Reading a nanobody interface through its side chains

The target is a bacterial transcriptional regulator, possibly one domain of it: MVKRTPKRRSIIKTVDEEYKLTKPRKGAKLRREVWQSEDGEVVRYNLAYINHRICGRDNGRVLGYDNSHEGHHRHFMGSVEPVLFDSYETIVQRFEDEPAGMWRKEDEQAKSQGYRGHRNR

The starting binder is a nanobody of 118 residues: QVQLVESGGGLVQPGGSLRLSCVASGFPFISLLTNWFRQAPGKEREFVAGVRLLSGSTYYADSVKGRFTVSRDDAKNTVYLQMNSLKPEDTGVYYCKRTDLSTGKDLWGQGTQVTVSS

Here is the predicted structure of the unmutated complex.
């Protein structure tokens, strides 16, 4: 049996989820990645709503939260800003709430634009 | 065609319990959000409880906190509402609303009647 000698504070990826969206957001996806230490502490995370049709920057990340560059950051349409960190649970709840509202607005605006002037392009 | 089917309603005495189920009929889908609402005769539909996909967070109207519990069984694509310590004011039609992850559209069930009466 070949066993690695455990290193203190090893980090493993415990979550790697991807959800592909369909019409009217075909090609968009949600991504959730989490890395944890041996004691269960979340050490790294990446939460992303990706839609290349809406955002051509930041690899299509319309909205994201991560801590990959020291500190906690919110990505939005190519801009990056630091965010106050309370807990991973709070961050994931923010991430869940924001896309739902954005999708609702996208659908409402598409219906309105289709009746008012979209066809003139 | 996909429909949500609520079940588990019925007539129960005050202090009793019921467990409601919400399952997608015909074609399973992944729900970003699942919320329970209720509507008493002559009243507006009101929020009762809900659960989120990614965080798993549950949340409750003040009138049901401590008495109702939302849970889910992802293998069965089912969300449950456990209702304990039922009161006459809990009487109404209970609806499940699920937001489809892939389309962002809300789906409503047809409802299940809950009657709490002595």
């Amino acid at each position: 049996m070949v066993k690695r000698t455990p290193k203190r504070r090893s980090i493993i990826k415990t979550v790697d989820e991807e959800y592909k969206l369909t019409k009217p957001r075909k090609g968009a996806k949600l991504r959730r990645e989490v890395w944890q230490s041996e004691d269960g502490e979340v050490v790294r995370y990446n939460l992303a709503y990706i839609n290349h049709r809406i955002c051509g920057r930041d690899n299509g990340r319309v909205l994201g939260y991560d801590n990959s560059h020291e500190g906690h950051h919110r990505h939005f349409m190519g801009s990056v800003e630091p965010v106050l960190f309370d807990s991973y649970e709070t961050i994931v709840q923010r991430f869940e709430d924001e896309p739902a509202g954005m999708w609702r607005k996208e659908d409402e605006q598409a219906k309105s634009q289709g009746y008012r002037g979209h066809r003139n392009r | 065609q996909v429909q949500l089917v609520e079940s588990g309603g019925g007539l129960v005495q005050p202090g009793g319990s019921l467990r409601l189920s919400c399952v997608a009929s015909g074609f399973p889908f992944i729900s970003l959000l699942t919320n329970w609402f209720r509507q008493a005769p002559g009243k507006e539909r009101e929020f009762v409880a809900g659960v989120r996909l990614l965080s798993g967070s549950t949340y409750y109207a003040d009138s049901v906190k401590g008495r109702f519990t939302v849970s889910r069984d992802d293998a069965k694509n089912t969300v449950y509402l456990q209702m304990n310590s039922l009161k006459p004011e809990d009487t109404g039609v209970y609806y499940c609303k699920r937001t489809d992850l892939s389309t962002g559209k809300d789906l409503w069930g047809q409802g299940t009647q809950v009657t709490v009466s002595s």

On the target, the site combines a helical face running from E89 to D107, strand residues including Y19, L21, L30 and R32, and a loop from T22 to R25. Numbering is sequential along each chain, not by an antibody scheme. All structures and outcomes here come from computational predictions assessed at the interface, and none is measured. Each variant is built on and compared with the baseline, the best design so far.

We begin with L101Y in the binder's CDR3, where leucine rests against target Y19, L21 and L30. The predicted binding call is a loss. No reliable pose emerges, so we can only infer that tyrosine is too bulky or polar for this hydrophobic patch.

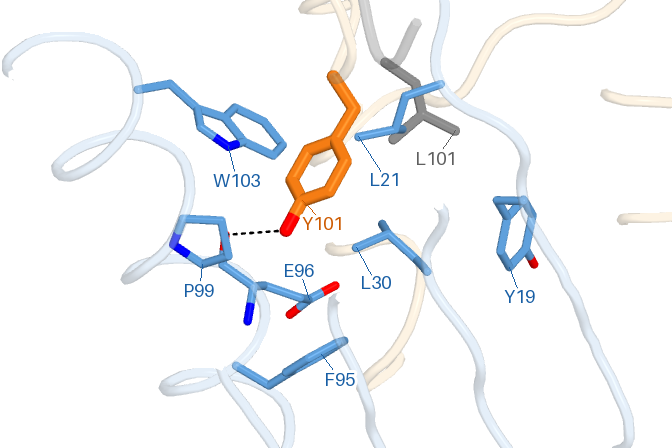
L101Y near target Y19, L21 and L30, with the old side chain gray, the new one orange and target residues blue. Here and below, any dashes link polar atoms that lie close in one sampled model; some don't hold up in repeat predictions, and the text doesn't count them.

L101G removes that same side chain altogether. On a quick pass, the prediction seems binding-neutral, and the baseline stays. Glycine only grazes target L21 and W103. The leucine's packing apparently contributes little here: this position tolerates an absent side chain better than a tyrosine.

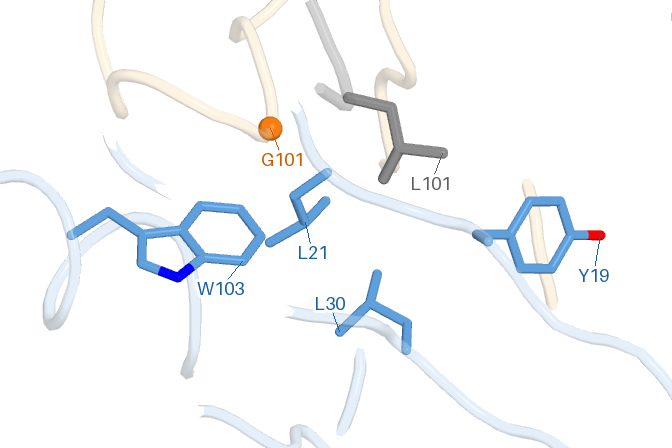
L101G near target Y19, L21, L30 and W103.

R52G changes a CDR2 arginine that lies against target E96 and forms a salt bridge with D97. The variant is predicted to perform worse than the baseline. Its placement is uncertain, but glycine can supply neither the packing nor the charge.

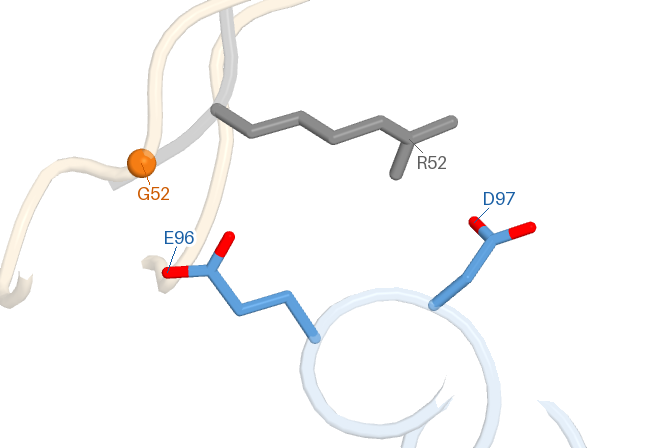
R52G beside target E96 and D97.

R52M puts a long, neutral side chain in place of that salt-bridging arginine. The computed call is a large loss, again without a dependable pose. Length alone seems no substitute for positive charge beside two acidic residues.

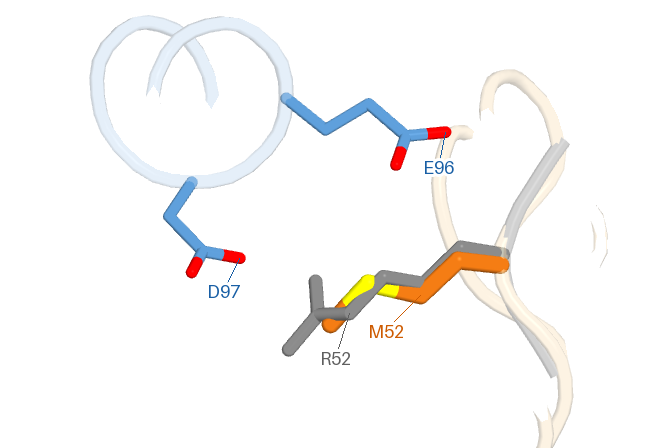
R52M overlaid on the earlier pose, beside target E96 and D97.

L54V alters a CDR2 leucine that contacts target Y19, R32, F95 and E96 and hydrogen-bonds to E96 through its backbone. At first look, it seems to hurt predicted binding. The model cannot settle on a pose; valine may be too short to span these neighbors.

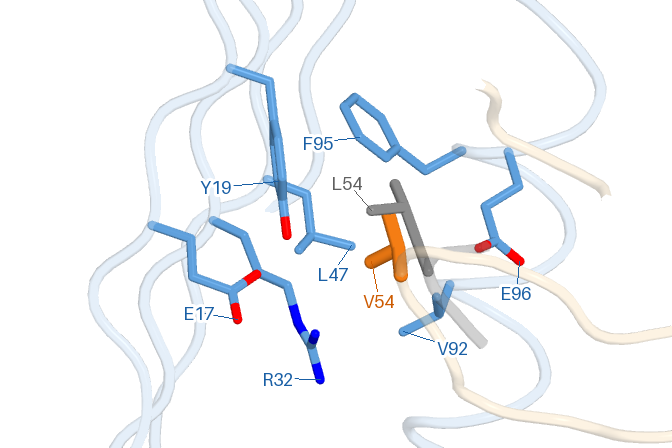
L54V among target Y19, R32, F95 and E96.

L54S makes the same well-surrounded position small and polar. This variant is predicted to do far worse than the baseline, also with no trustworthy pose. Together with valine, it suggests that this spot needs hydrophobic bulk.

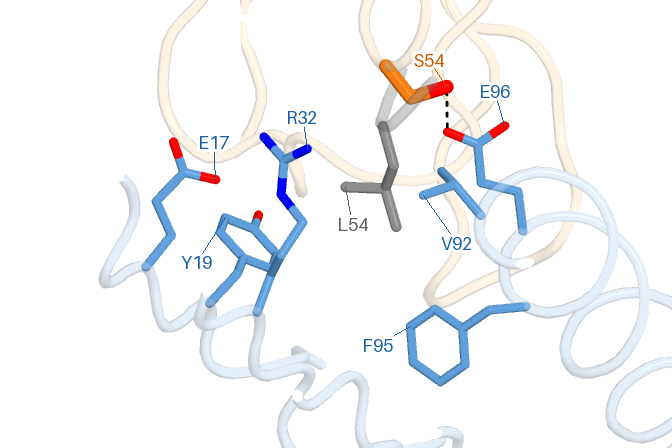
L54S among target Y19, R32, F95 and E96.

S55R replaces a CDR2 serine that touches target V92 and hydrogen-bonds to E96 through both backbone and side chain. The predicted call is a large loss. No convincing pose results. Although arginine complements an acidic surface, it probably cannot reproduce serine's close-range bond in this space.

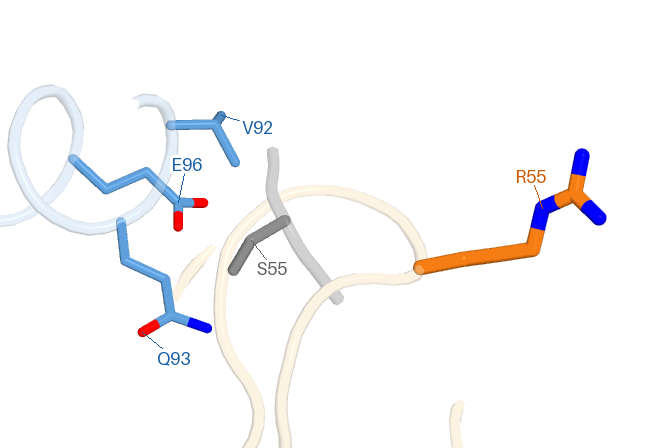
S55R overlaid on the earlier pose, near target V92, Q93 and E96.

L53F enlarges a CDR2 leucine that leans on target Y19 and makes a backbone hydrogen bond to E96. The prediction is that it helps binding greatly, and it becomes the baseline. Phenylalanine keeps both contacts while the pose shifts. Binder I30 gains target L21, and binder L32 gains target L30 and E96, while binder L101 leaves Y19 and binder S102 leaves T22. The benefit may come from reseating the loops as much as from the ring itself.

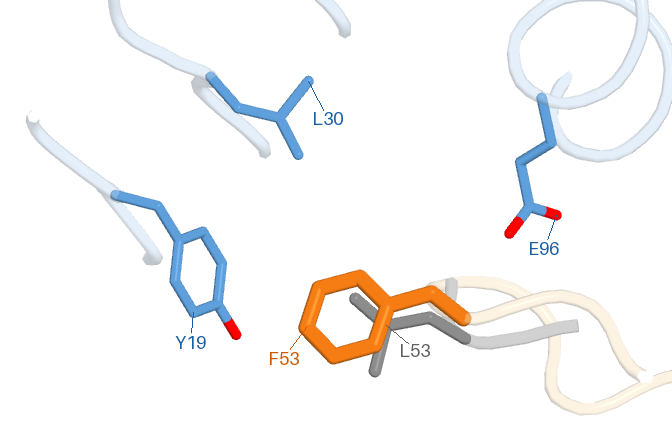
L53F near target Y19, L30 and E96.

Next comes L54F+S102Q. In the current pose, binder L54 contacts target R32, F95 and E96, with backbone hydrogen bonds to R32 and E96, while S102 in CDR3 touches target R25. The pair is predicted to perform far better than the baseline, and both replacements carry forward. F54 packs against target Y19, R32 and E96, keeping the E96 bond, and Q102 forms a backbone-to-backbone hydrogen bond with target T22. The pose moves again: binder L32 trades target L30 and P99 for W103, and binder L101 regains Y19. A larger ring fits the apparent need for bulk at 54, but neither replacement can be credited alone.

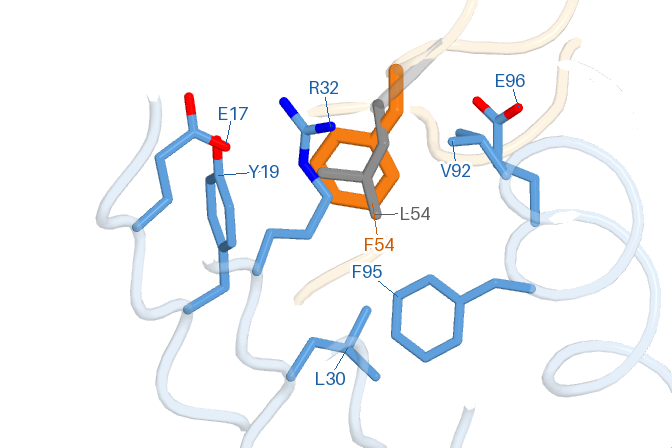
L54F among target Y19, R32, F95 and E96.

L32Y changes the CDR1 leucine now lying against target E96 and W103. The computed call is a large loss. Tyrosine keeps those neighbors, reaches target L30 and hydrogen-bonds to the F95 backbone, while binder L101 loses target L30. The ring may crowd CDR3; extra contacts do not guarantee a better fit.

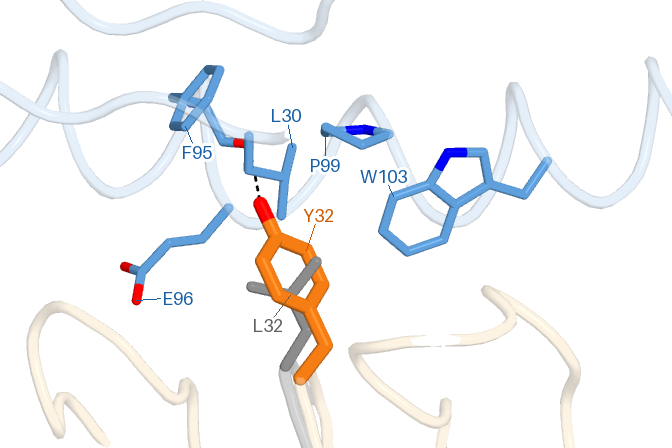
L32Y near target L30, F95, E96 and W103.

R52L returns to the binder arginine, which now lies along target Q93 and E96 and still pairs with D97. In the model, it seems to hurt binding badly, and no reliable pose appears. All three neutral substitutes fare poorly, which points to the salt bridge as important.

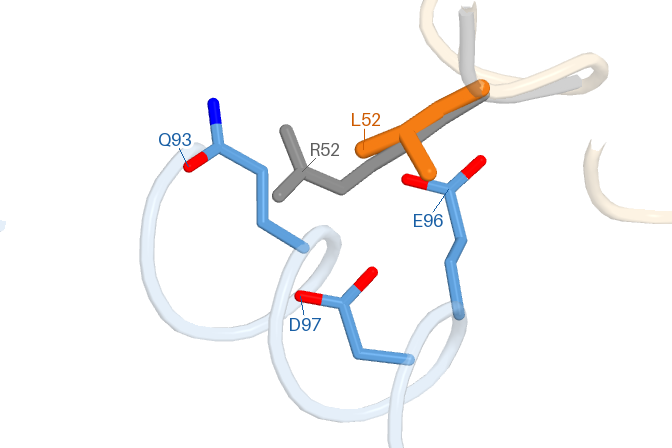
R52L overlaid on the earlier pose, near target Q93, E96 and D97.

G104Y adds a ring to a CDR3 glycine that just brushes target R25 and W103. The variant is predicted to fall far below the baseline. Tyrosine contacts target L21, L30, P99 and W103, but binder L32 loses W103. The ring may disturb existing packing, or the loop may need glycine's flexibility.

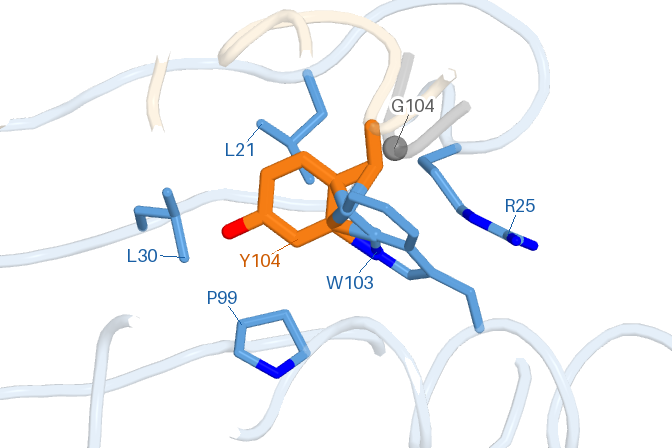
G104Y near target L21, L30, P99 and W103.

K105S shortens a CDR3 lysine that rests on target P24. The predicted call is a gain, making this the baseline. Serine hydrogen-bonds to target R25 and D107, although binder I30 loses Y19. A small hydroxyl plausibly suits these polar partners, and removing a positive charge near R25 may also help.

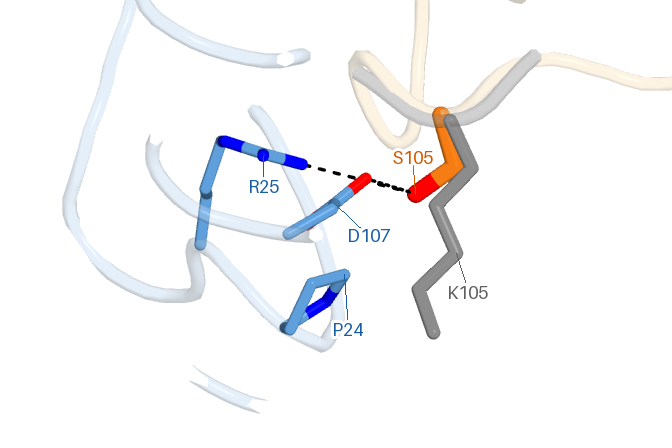
K105S near target P24, R25 and D107.

L32F+S105E changes both the binder leucine against target E96 and W103 and the serine bonded to R25 and D107. A quick reading of the prediction shows substantial harm to binding. F32 adds target L30 and P99, E105 finds no stable partner, and binder L33 loses target A100. Crowding at 32 and the missing hydrogen bonds could each contribute.

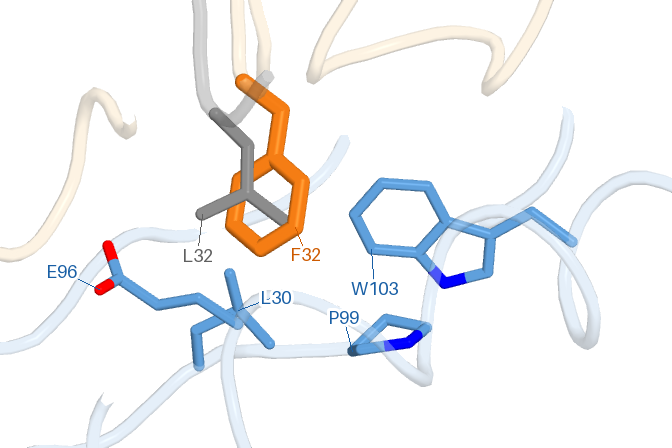
L32F near target L30, E96, P99 and W103.

G104E puts an acid at the binder glycine, now in faint contact with target L21, R25, W103 and D107. It is predicted to perform far worse than the baseline. The pose shifts, with glutamate hydrogen-bonding to target N51 and touching target I54 and W103. Binder L32, L33 and S57 lose their packing on target W103, A100 and Q93, respectively. As with tyrosine, a large side chain here seems to displace useful contacts.

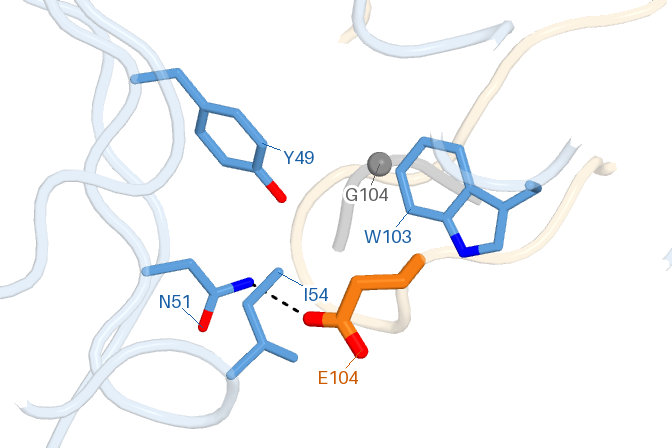
G104E near target N51, I54 and W103, with the old binder overlaid on the new pose.

L33R+T99W replaces a CDR1 leucine touching target A100 and a CDR3 threonine touching target W103. The computed call is a large loss. R33 forms a salt bridge with target D97, and W99 contacts target P99, A100 and W103. However, the pose shifts, binder L32 loses W103, L101 loses Y19, and Q102 loses its T22 bond. The added bulk may pry the loops away, though we cannot say which replacement is responsible.

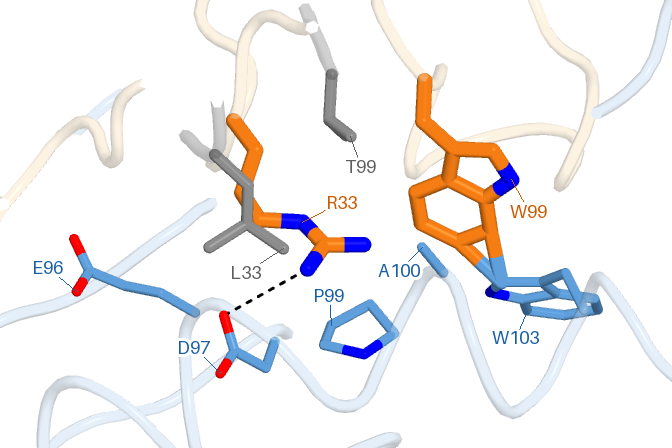
L33R+T99W near target D97, P99, A100 and W103.

Q102S+S105E alters the binder glutamine whose backbone bonds to target T22 and the serine bonded to R25 and D107. The pair seems to hurt predicted binding. S102 keeps the backbone bond, whereas E105 merely rests on target P24; binder L33 and S55 also lose target A100 and V92. Losing the hydrogen bonds at 105 is a plausible cause, but S105E is never tested alone.

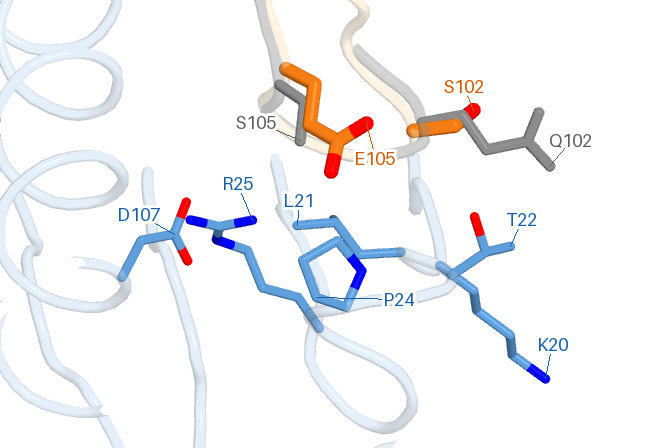
Q102S+S105E near target T22, P24, R25 and D107.

L32R introduces a charge at the binder leucine against target E96 and W103. The variant is predicted to do far worse than the baseline and has no dependable pose. Despite the nearby acid, this position seems to prefer a compact hydrophobic side chain.

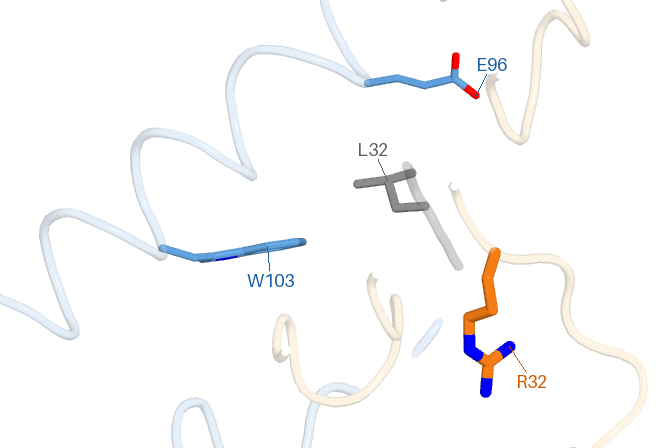
L32R beside target E96 and W103.

The best design overall carries L53F+L54F+S102Q+K105S. It is predicted to bind far better than the start, with a confidently modelled interface.

Its sequence is: QVQLVESGGGLVQPGGSLRLSCVASGFPFISLLTNWFRQAPGKEREFVAGVRFFSGSTYYADSVKGRFTVSRDDAKNTVYLQMNSLKPEDTGVYYCKRTDLQTGSDLWGQGTQVTVSS

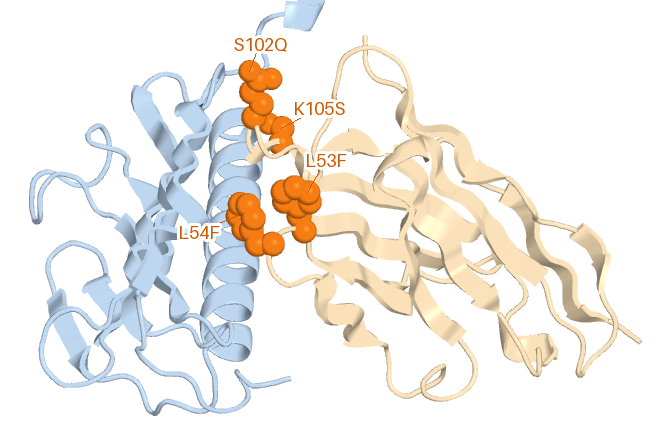
The final complex, with the target pale blue, the binder pale orange and side chains that differ from the start as orange spheres.

For this target, the predictions favor a CDR2 anchored on the acidic helix, with the backbone of binder residues 53 to 55 hydrogen-bonding to target E96. They favor arginine at 52 to pair with target D97, phenylalanine at 53, a large hydrophobic residue at 54 against target Y19 and R32, and serine at 55. In CDR1, leucine at 32 suits target W103. In CDR3, they favor backbone bonding from 102 to target T22, glycine at 104, and serine at 105 for target R25 and D107.

The predictions disfavor neutralizing binder position 52, shrinking 54, putting arginine at 55 or tyrosine at 101, and enlarging 32 or 104. Glutamate at 105 and the L33R+T99W pair also look unpromising, with individual effects unresolved. New contacts appear worthwhile only when the rest of the interface can accommodate them.